A tyrosine sits at the middle of this binding site, on a helix that also presents leucine, methionine and valine side chains, with a proline-containing loop at either end. The target is a DUF732 domain-containing protein from Mycobacteriaceae, and the binder is a 90-residue minibinder. All structures and binding effects here are model predictions, not experimental observations.

Target: MSLRSLARESAPAAIASAAAALVMAFGGAPHASAAPAPELEYLYNVMVRRHYNFPNSTEALNYGYGICDKVSRGESYGHLMGDLRSDLATSDEGEASYLMSYSVNLLCPQSIWQLRNSAAQYRPPAP

Starting binder: MSLRIPPAYRLSPAARRRAHRIIDAAVNGDDAELRRELTPERRAYVREEGPAEREAFERLERNGDPEGVAALKAVWAYYLVQNFGLDDDR

The two are predicted to dock like this:
């Protein structure tokens, strides 16, 4: 379970996402095999690599777009963290942080700076 | 909801067929097919991912989401083609 949450060792898929964008954004062939579909990549990370217990793809996407809506309305990272930990029934801020990151980076990249700015002001509770 | 496989996931027909054979072999534990298609290093990678893919496909099928299964297969096929260079095969 924990290794699946931190499964970076055998993750050439992550390199395909980042490297494909960089390599294939090289000039004259911008789509085809160059750019993965962000919604499909979100689903793969949320439903295969991490086990957030979404029952189906519609529920997973709706949740991620819900995070996007909250960020665009100005909800802070700390409030989002609280919301997600409550929804996931976990105290693990890492689980919530990954889900926030997948949602914003893949479903609403235009809001990355809003989330990042509020995250910079966030102080996790003392141990 | 209708998950569309956008043009950005376009694969050649040959590469797509090969990737799907590999995916099916990995999910079903068909070691003979994996040996025909992949080097030992690539087989190890695919075997490592296969159980998580099978679990996700089974969960989506139980919950009535065959479009989700097709979407996850399309993502994995795309990653296999990119990581293994399957476009280069004839």
């Amino acid at each position: 379970m924990s290794l699946r949450s931190l499964a970076r060792e055998s993750a050439p898929a992550a390199i395909a996402s980042a490297a494909a964008a960089l390599v294939m954004a090289f000039g004259g062939a911008p789509h085809a095999s160059a750019a993965p579909a962000p919604e499909l990549e979100y689903l793969y990370n949320v439903m295969v690599r991490r086990h957030y217990n979404f029952p189906n793809s519609t529920e997973a996407l709706n949740y991620g777009y819900g995070i996007c809506d909250k960020v665009s309305r100005g909800e802070s990272y700390g409030h989002l963290m609280g919301d997600l930990r409550s929804d996931l029934a976990t105290s693990d801020e890492g689980e919530a942080s990954y889900l926030m990151s997948y949602s914003v980076n893949l479903l609403c990249p235009q809001s990355i700076w809003q989330l990042r700015n509020s995250a910079a002001q966030y102080r996790p509770p003392a141990p | 909801m209708s998950l569309r496989i956008p043009p950005a996931y376009r694969l050649s027909p040959a590469a797509r067929r090969r990737a799907h054979r590999i995916i099916d072999a990995a999910v079903n534990g068909d070691d003979a097919e994996l040996r025909r298609e992949l080097t030992p290093e690539r087989r190890a990678y695919v075997r490592e991912e296969g159980p998580a893919e099978r679990e996700a496909f089974e969960r989506l099928e139980r919950n009535g989401d065959p479009e989700g299964v097709a979407a996850l297969k399309a993502v994995w096929a795309y990653y296999l083609v990119q990581n293994f260079g399957l476009d280069d095969d004839r």

Initially, the binder's third and fourth helices surround that tyrosine, target Tyr44, while its N-terminal loop lies against target Pro36, Ala37, Leu40, Leu43 and Leu61. Each round edits the running best, beginning with this design.

In round 1, Y45E+Y78L leaves predicted binding about the same. Binder position 45 makes no lasting target contact as either tyrosine or glutamate. On helix 4, Leu78 keeps the contact with target Pro36 and adds Ala35, but the pose shifts and the binder's Tyr9 and Glu53 each lose some packing. The starting design stays.

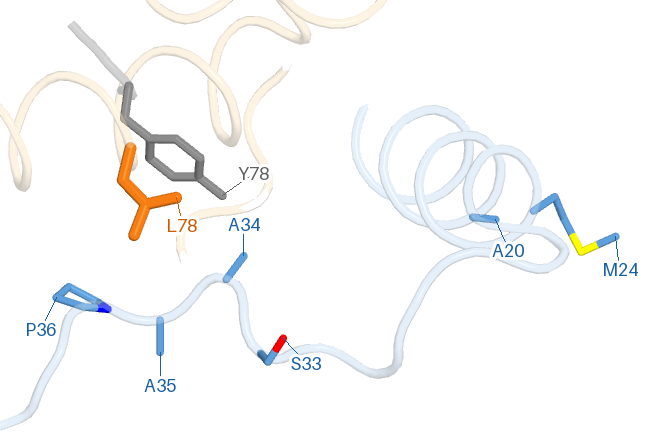
Y78L near target Ala35 and Pro36, with the old side chain in gray, the new one in orange and target residues in blue. These views use one predicted model apiece and draw its polar contacts as dashes; some don't hold up in repeat predictions, and the text doesn't count them.

Round 2 makes I5V+Y78L, and the modelled interface improves greatly. In the binder's N-terminal loop, Val5 rests against target Leu40, which isoleucine only grazed, while Leu78 holds target Pro36 in a shifted pose. Compact aliphatic side chains plausibly suit this nonpolar patch, although neither edit is isolated. Both enter the running best.

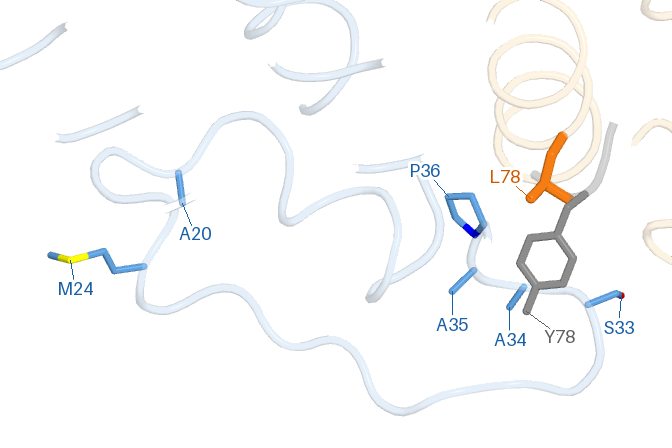
Y78L beside the target stretch from Ser33 to Pro36.

With V75I+Y79F, round 3 underperforms badly in silico. Both original helix 4 residues contact target Pro36 and Tyr44, and Val75 also meets target Leu40. The variant cannot be placed reliably. Extra bulk at 75 or the missing hydroxyl at 79 could be responsible, conservative as both edits look.

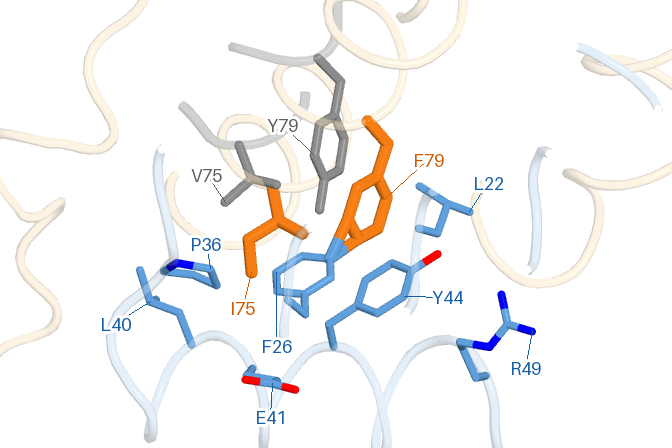
V75I+Y79F among target Pro36, Leu40, Glu41 and Tyr44.

V5I+E53V+N83G, in round 4, is predicted to improve binding. On helix 3, Val53 gives up glutamate's hydrogen bond to target Tyr44 and only skims that ring and Val48. Binder Glu49 now bonds to the tyrosine, and Ala52 settles on target Val48. The restored Ile5 loosens against target Leu40, and Gly83 brushes target Ser10. Removing a carboxylate from a largely nonpolar surface may help, but the credit cannot be divided. All three edits carry forward.

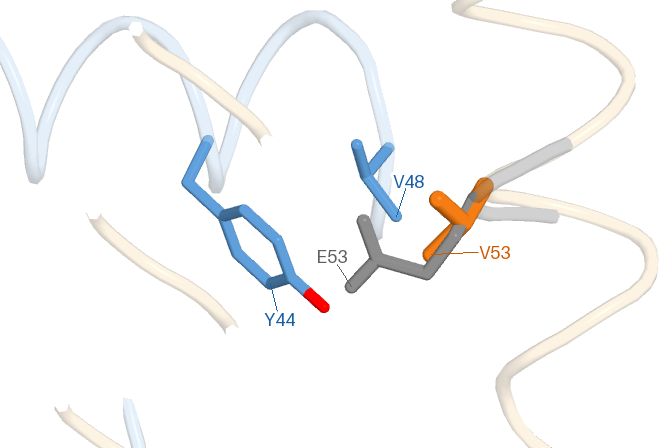
E53V opposite target Tyr44 and Val48.

Round 5 brings S2V+Y9R+L72E, and the modelled interface deteriorates sharply. No dependable pose emerges. Binder Ser2 has no stable contact to lose, but Tyr9 covers target Pro36 and Leu40, and Leu72 nestles among target Leu43, Tyr44 and Val48. Putting charges on these hydrophobic patches is a likely cause.

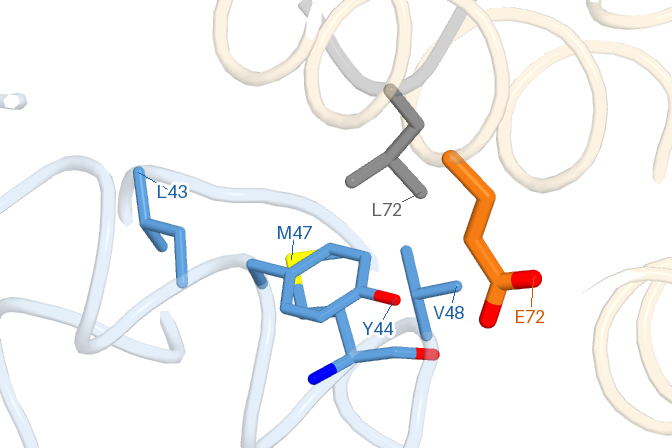
L72E facing target Leu43, Tyr44, Met47 and Val48.

In round 6, V53E+L78Y is predicted to impair binding severely. Binder Glu53 regains its hydrogen bond to target Tyr44, yet Tyr78 loses leucine's contact with target Pro36. As the pose moves, binder Val75 also leaves that proline and Ala52 leaves target Val48. The recovered bond apparently does not repay the lost packing.

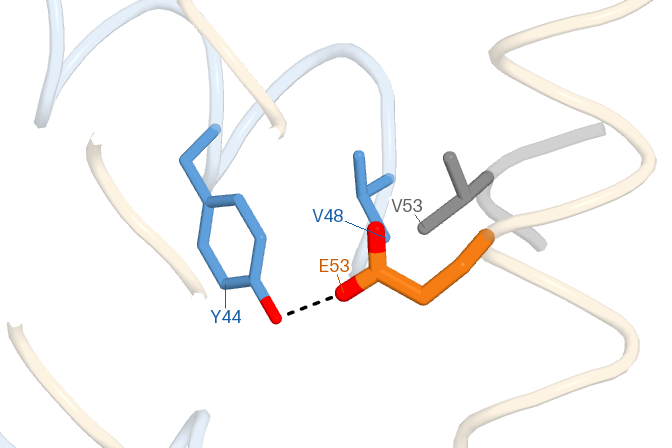
V53E next to target Tyr44 and Val48.

The round 7 variant, L3F+L60V+Y79L, underperforms by a wide margin in silico. It alters binder Leu3 against target Leu61, Leu60 against target Met47 and Asn56, and Tyr79 against target Pro36 and Tyr44. Its placement is too uncertain to assign contacts. All the replacements are hydrophobic, which suggests that shape matters too.

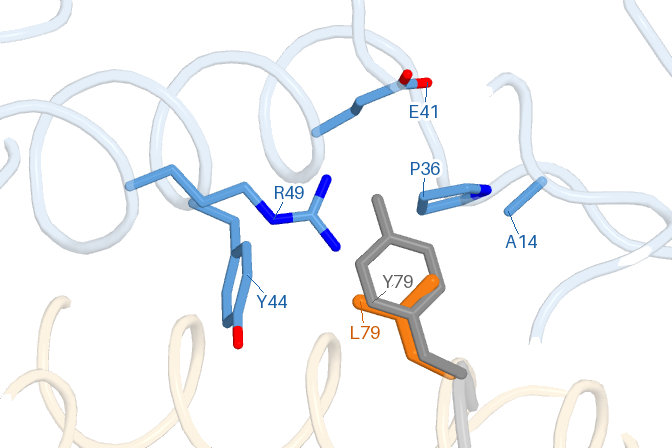
Y79L laid onto the earlier design's pose, near target Pro36, Glu41 and Tyr44.

Under Y9F+Y45W in round 8, the modelled interface deteriorates greatly. Binder Phe9 keeps target Pro36 but loses Leu40 and the hydrogen bond to the Ala37 backbone. On helix 3, Trp45 merely brushes target Tyr44 and Arg49. Either the lost hydroxyl or the larger ring could be behind the accompanying shift in pose.

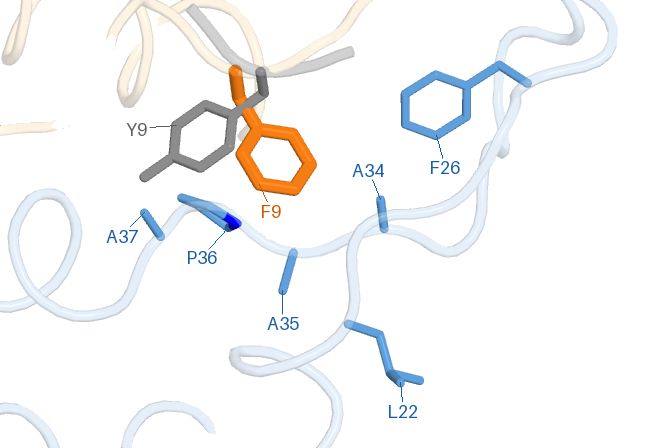
Y9F near target Pro36 and Ala37, with the old binder laid onto the new pose.

Round 9 combines Y45Q+A52I+F84Q and is predicted to impair binding heavily. Neither glutamine engages the target. Binder Ile52 reaches beyond target Val48 to Ala11 and His51, but the pose changes, and binder Tyr9 loses its hold on target Pro36 and Ala37. Added bulk at one end of the site may unseat the other.

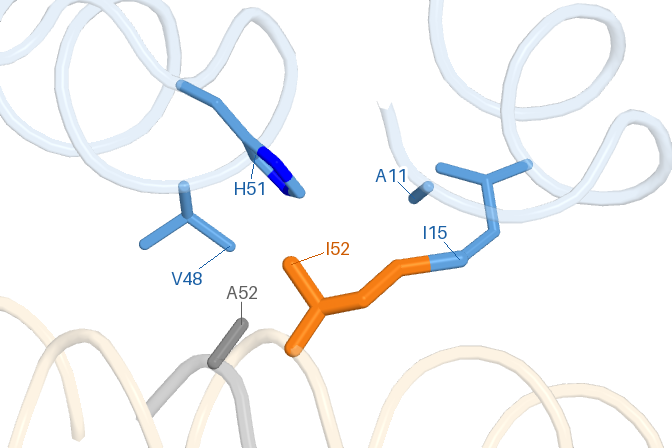
A52I among target Ala11, Val48 and His51.

Y9F+Y79R, in round 10, performs on a par with the running best in silico. Binder Arg79 leaves target Pro36 but still lies against Tyr44, forming a salt bridge with Glu41 and a hydrogen bond to Asn45. These gains may offset its closeness to the like-charged target Arg49. Binder Phe9 lacks the backbone hydrogen bond but covers target Pro36, Ala37 and Leu40, so that bond appears dispensable in this setting. Neither edit is kept.

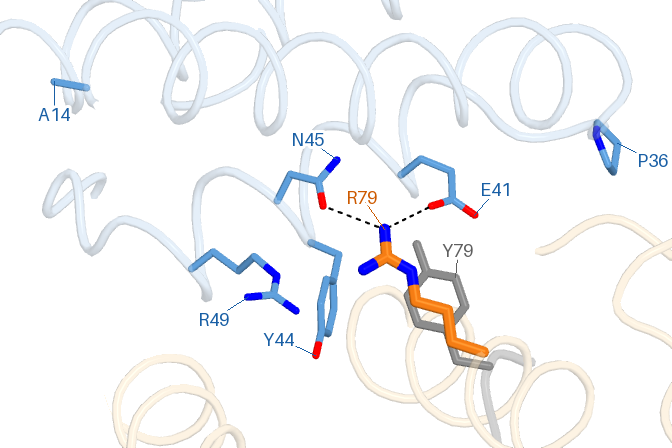
Y79R with target Glu41, Tyr44, Asn45 and Arg49.

Round 11 makes D24K+Y45F, which strongly underperforms in silico. Position 24, on binder helix 1, has no settled contact before or after, and Phe45 exchanges a faint touch on target Ser10 for faint touches on Tyr44 and Arg49. Binder Tyr9 loses its backbone bond, while Val53 gains packing against target Val48. These small changes do not explain so large a drop.

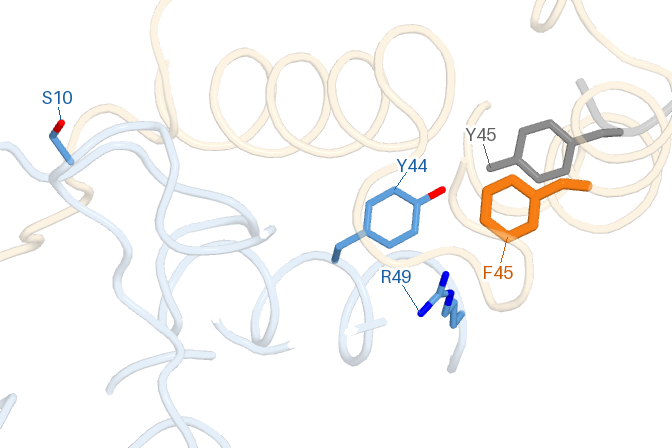
Y45F with target Ser10, Tyr44 and Arg49.

In round 12, L3W+L72M is predicted to impair binding greatly. Binder Trp3 keeps target Leu61 and adds Leu40, Leu43 and a hydrogen bond to Ser57, while Met72 retains all of leucine's partners. The pose shifts, but the contacts offer no clear cause. Touching more of the target need not mean fitting it better.

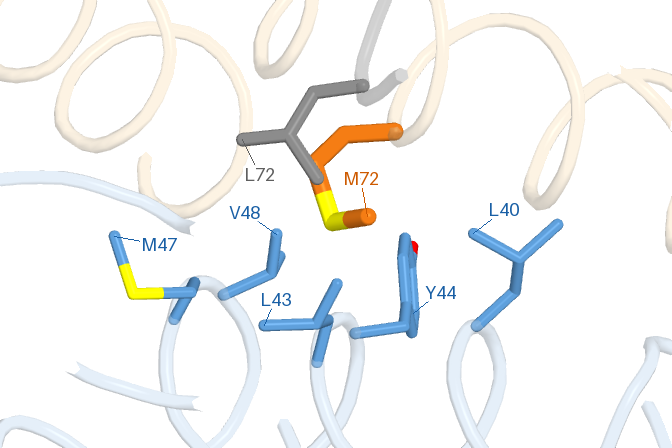
L72M against target Leu43, Tyr44 and Val48.

With A56I+D65H+W76F in round 13, the modelled interface deteriorates severely. The variant finds no trustworthy pose. In the running best, the binder's loop residue Asp65 hydrogen-bonds to both backbone and side chain of target Ser57, a task well suited to a carboxylate. Binder Trp76 leans on target Tyr44, and Ala56 lies close to target Met47 and Val48. Broken bonds, a smaller ring and crowding could each contribute.

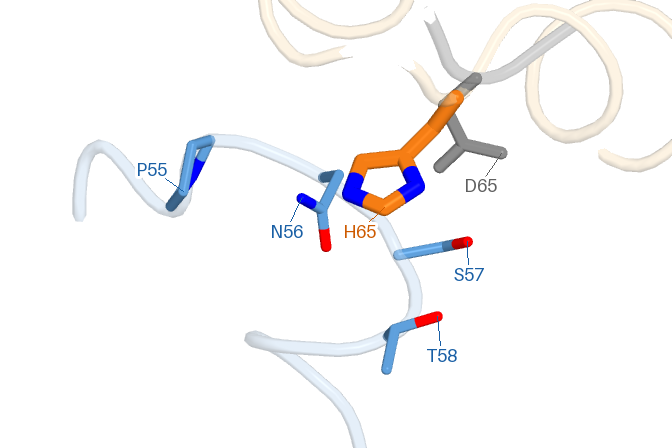
D65H laid onto the earlier design's pose, beside target Asn56 and Ser57.

V53E+N63S+L78Y, in round 14, falls far below the running best in silico. Binder Ser63, shorter than asparagine, loses the hydrogen bond to the backbone of target Pro55, and Tyr78 again disengages. Binder Glu53 meets target Val48 in a shifted pose, while Glu49 loses its bond to target Tyr44. The echo of round 6 casts suspicion on the shared pair of edits, without separating them.

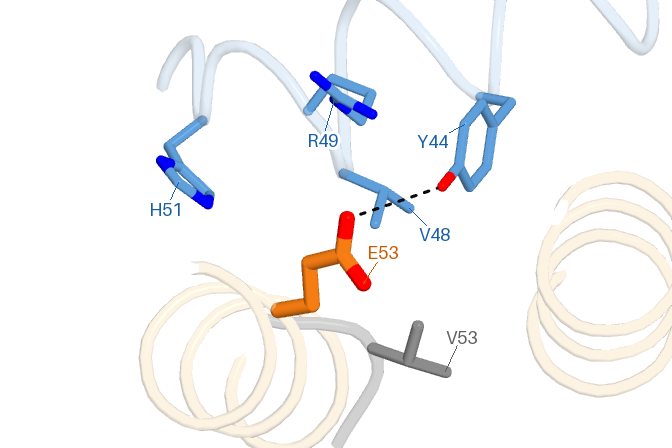
V53E near target Tyr44, Val48, Arg49 and His51.

Round 15 introduces Y9P+E49Y+Q82V and is predicted to impair binding drastically. Binder Tyr49 makes no stable contact, forfeiting glutamate's salt bridge with target Arg49 and hydrogen bond to Tyr44. Binder Pro9 retains only target Pro36, and position 82 remains marginal. Losing both charge pairing and aromatic packing probably contributes.

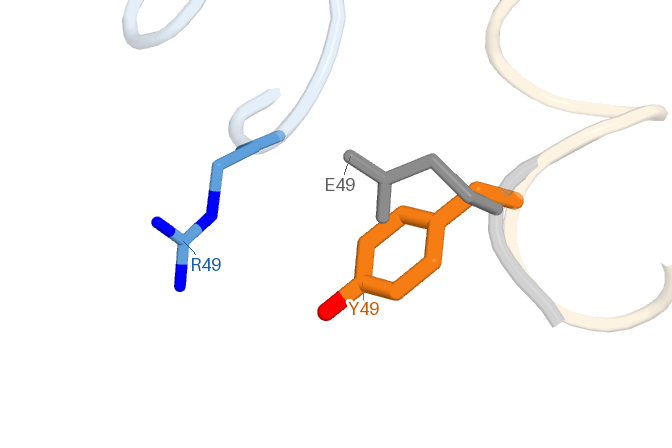
E49Y and target Arg49, with the old binder laid onto the new pose.

In round 16, Y79L+G83V underperforms in silico. Binder Leu79 keeps target Tyr44 but trades Pro36 for Leu22 and Phe26, and binder Val83 also meets target Leu22. These new hydrophobic contacts come with a changed pose and seem a poor substitute for the original fit.

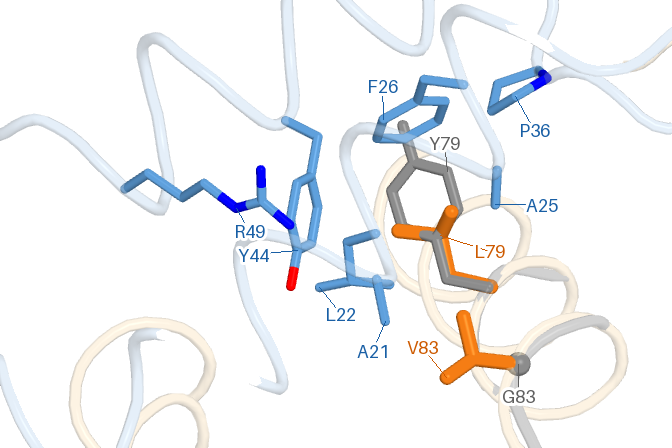
Y79L+G83V near target Leu22, Phe26, Pro36 and Tyr44, with the old binder laid onto the new pose.

The best design overall comes from round 4. It differs from the start by E53V+Y78L+N83G and far outperforms it in silico, with a confidently predicted interface.

Final binder: MSLRIPPAYRLSPAARRRAHRIIDAAVNGDDAELRRELTPERRAYVREEGPAVREAFERLERNGDPEGVAALKAVWALYLVQGFGLDDDR

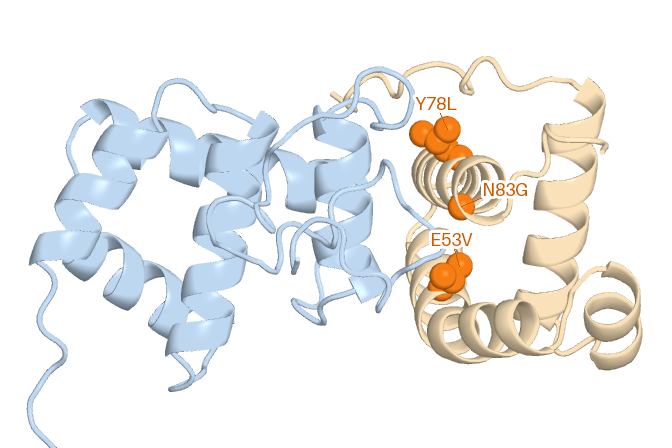
The final complex, with the target in pale blue, the binder in pale orange and side chains that differ from the start as orange spheres.

The predictions favor a closely fitted nonpolar face over target Pro36, Leu40, Leu43, Tyr44 and Val48. The binder supplies it through aliphatic Leu72, Val75 and Leu78, aromatic Tyr9, Trp76 and Tyr79, and small Ala52, with an uncharged Val53 alongside. Its Leu3 and Leu60 extend the packing to target Leu61 and Met47, respectively. Arginine at 79 is tolerated, at least together with phenylalanine at 9.

Around this face, the favored design places specific polar partners: Glu49 for target Tyr44 and Arg49, Arg59 and Asn63 for the target backbone at Met47, Phe54 and Pro55, and Asp65 for target Ser57. Because the edits come in groups, rules for single positions remain inferences. With that caution, the predictions disfavor charge at binder position 72, glutamate at 53 combined with tyrosine at 78, removal of the polar partners, and larger side chains that gain contacts while displacing the binder.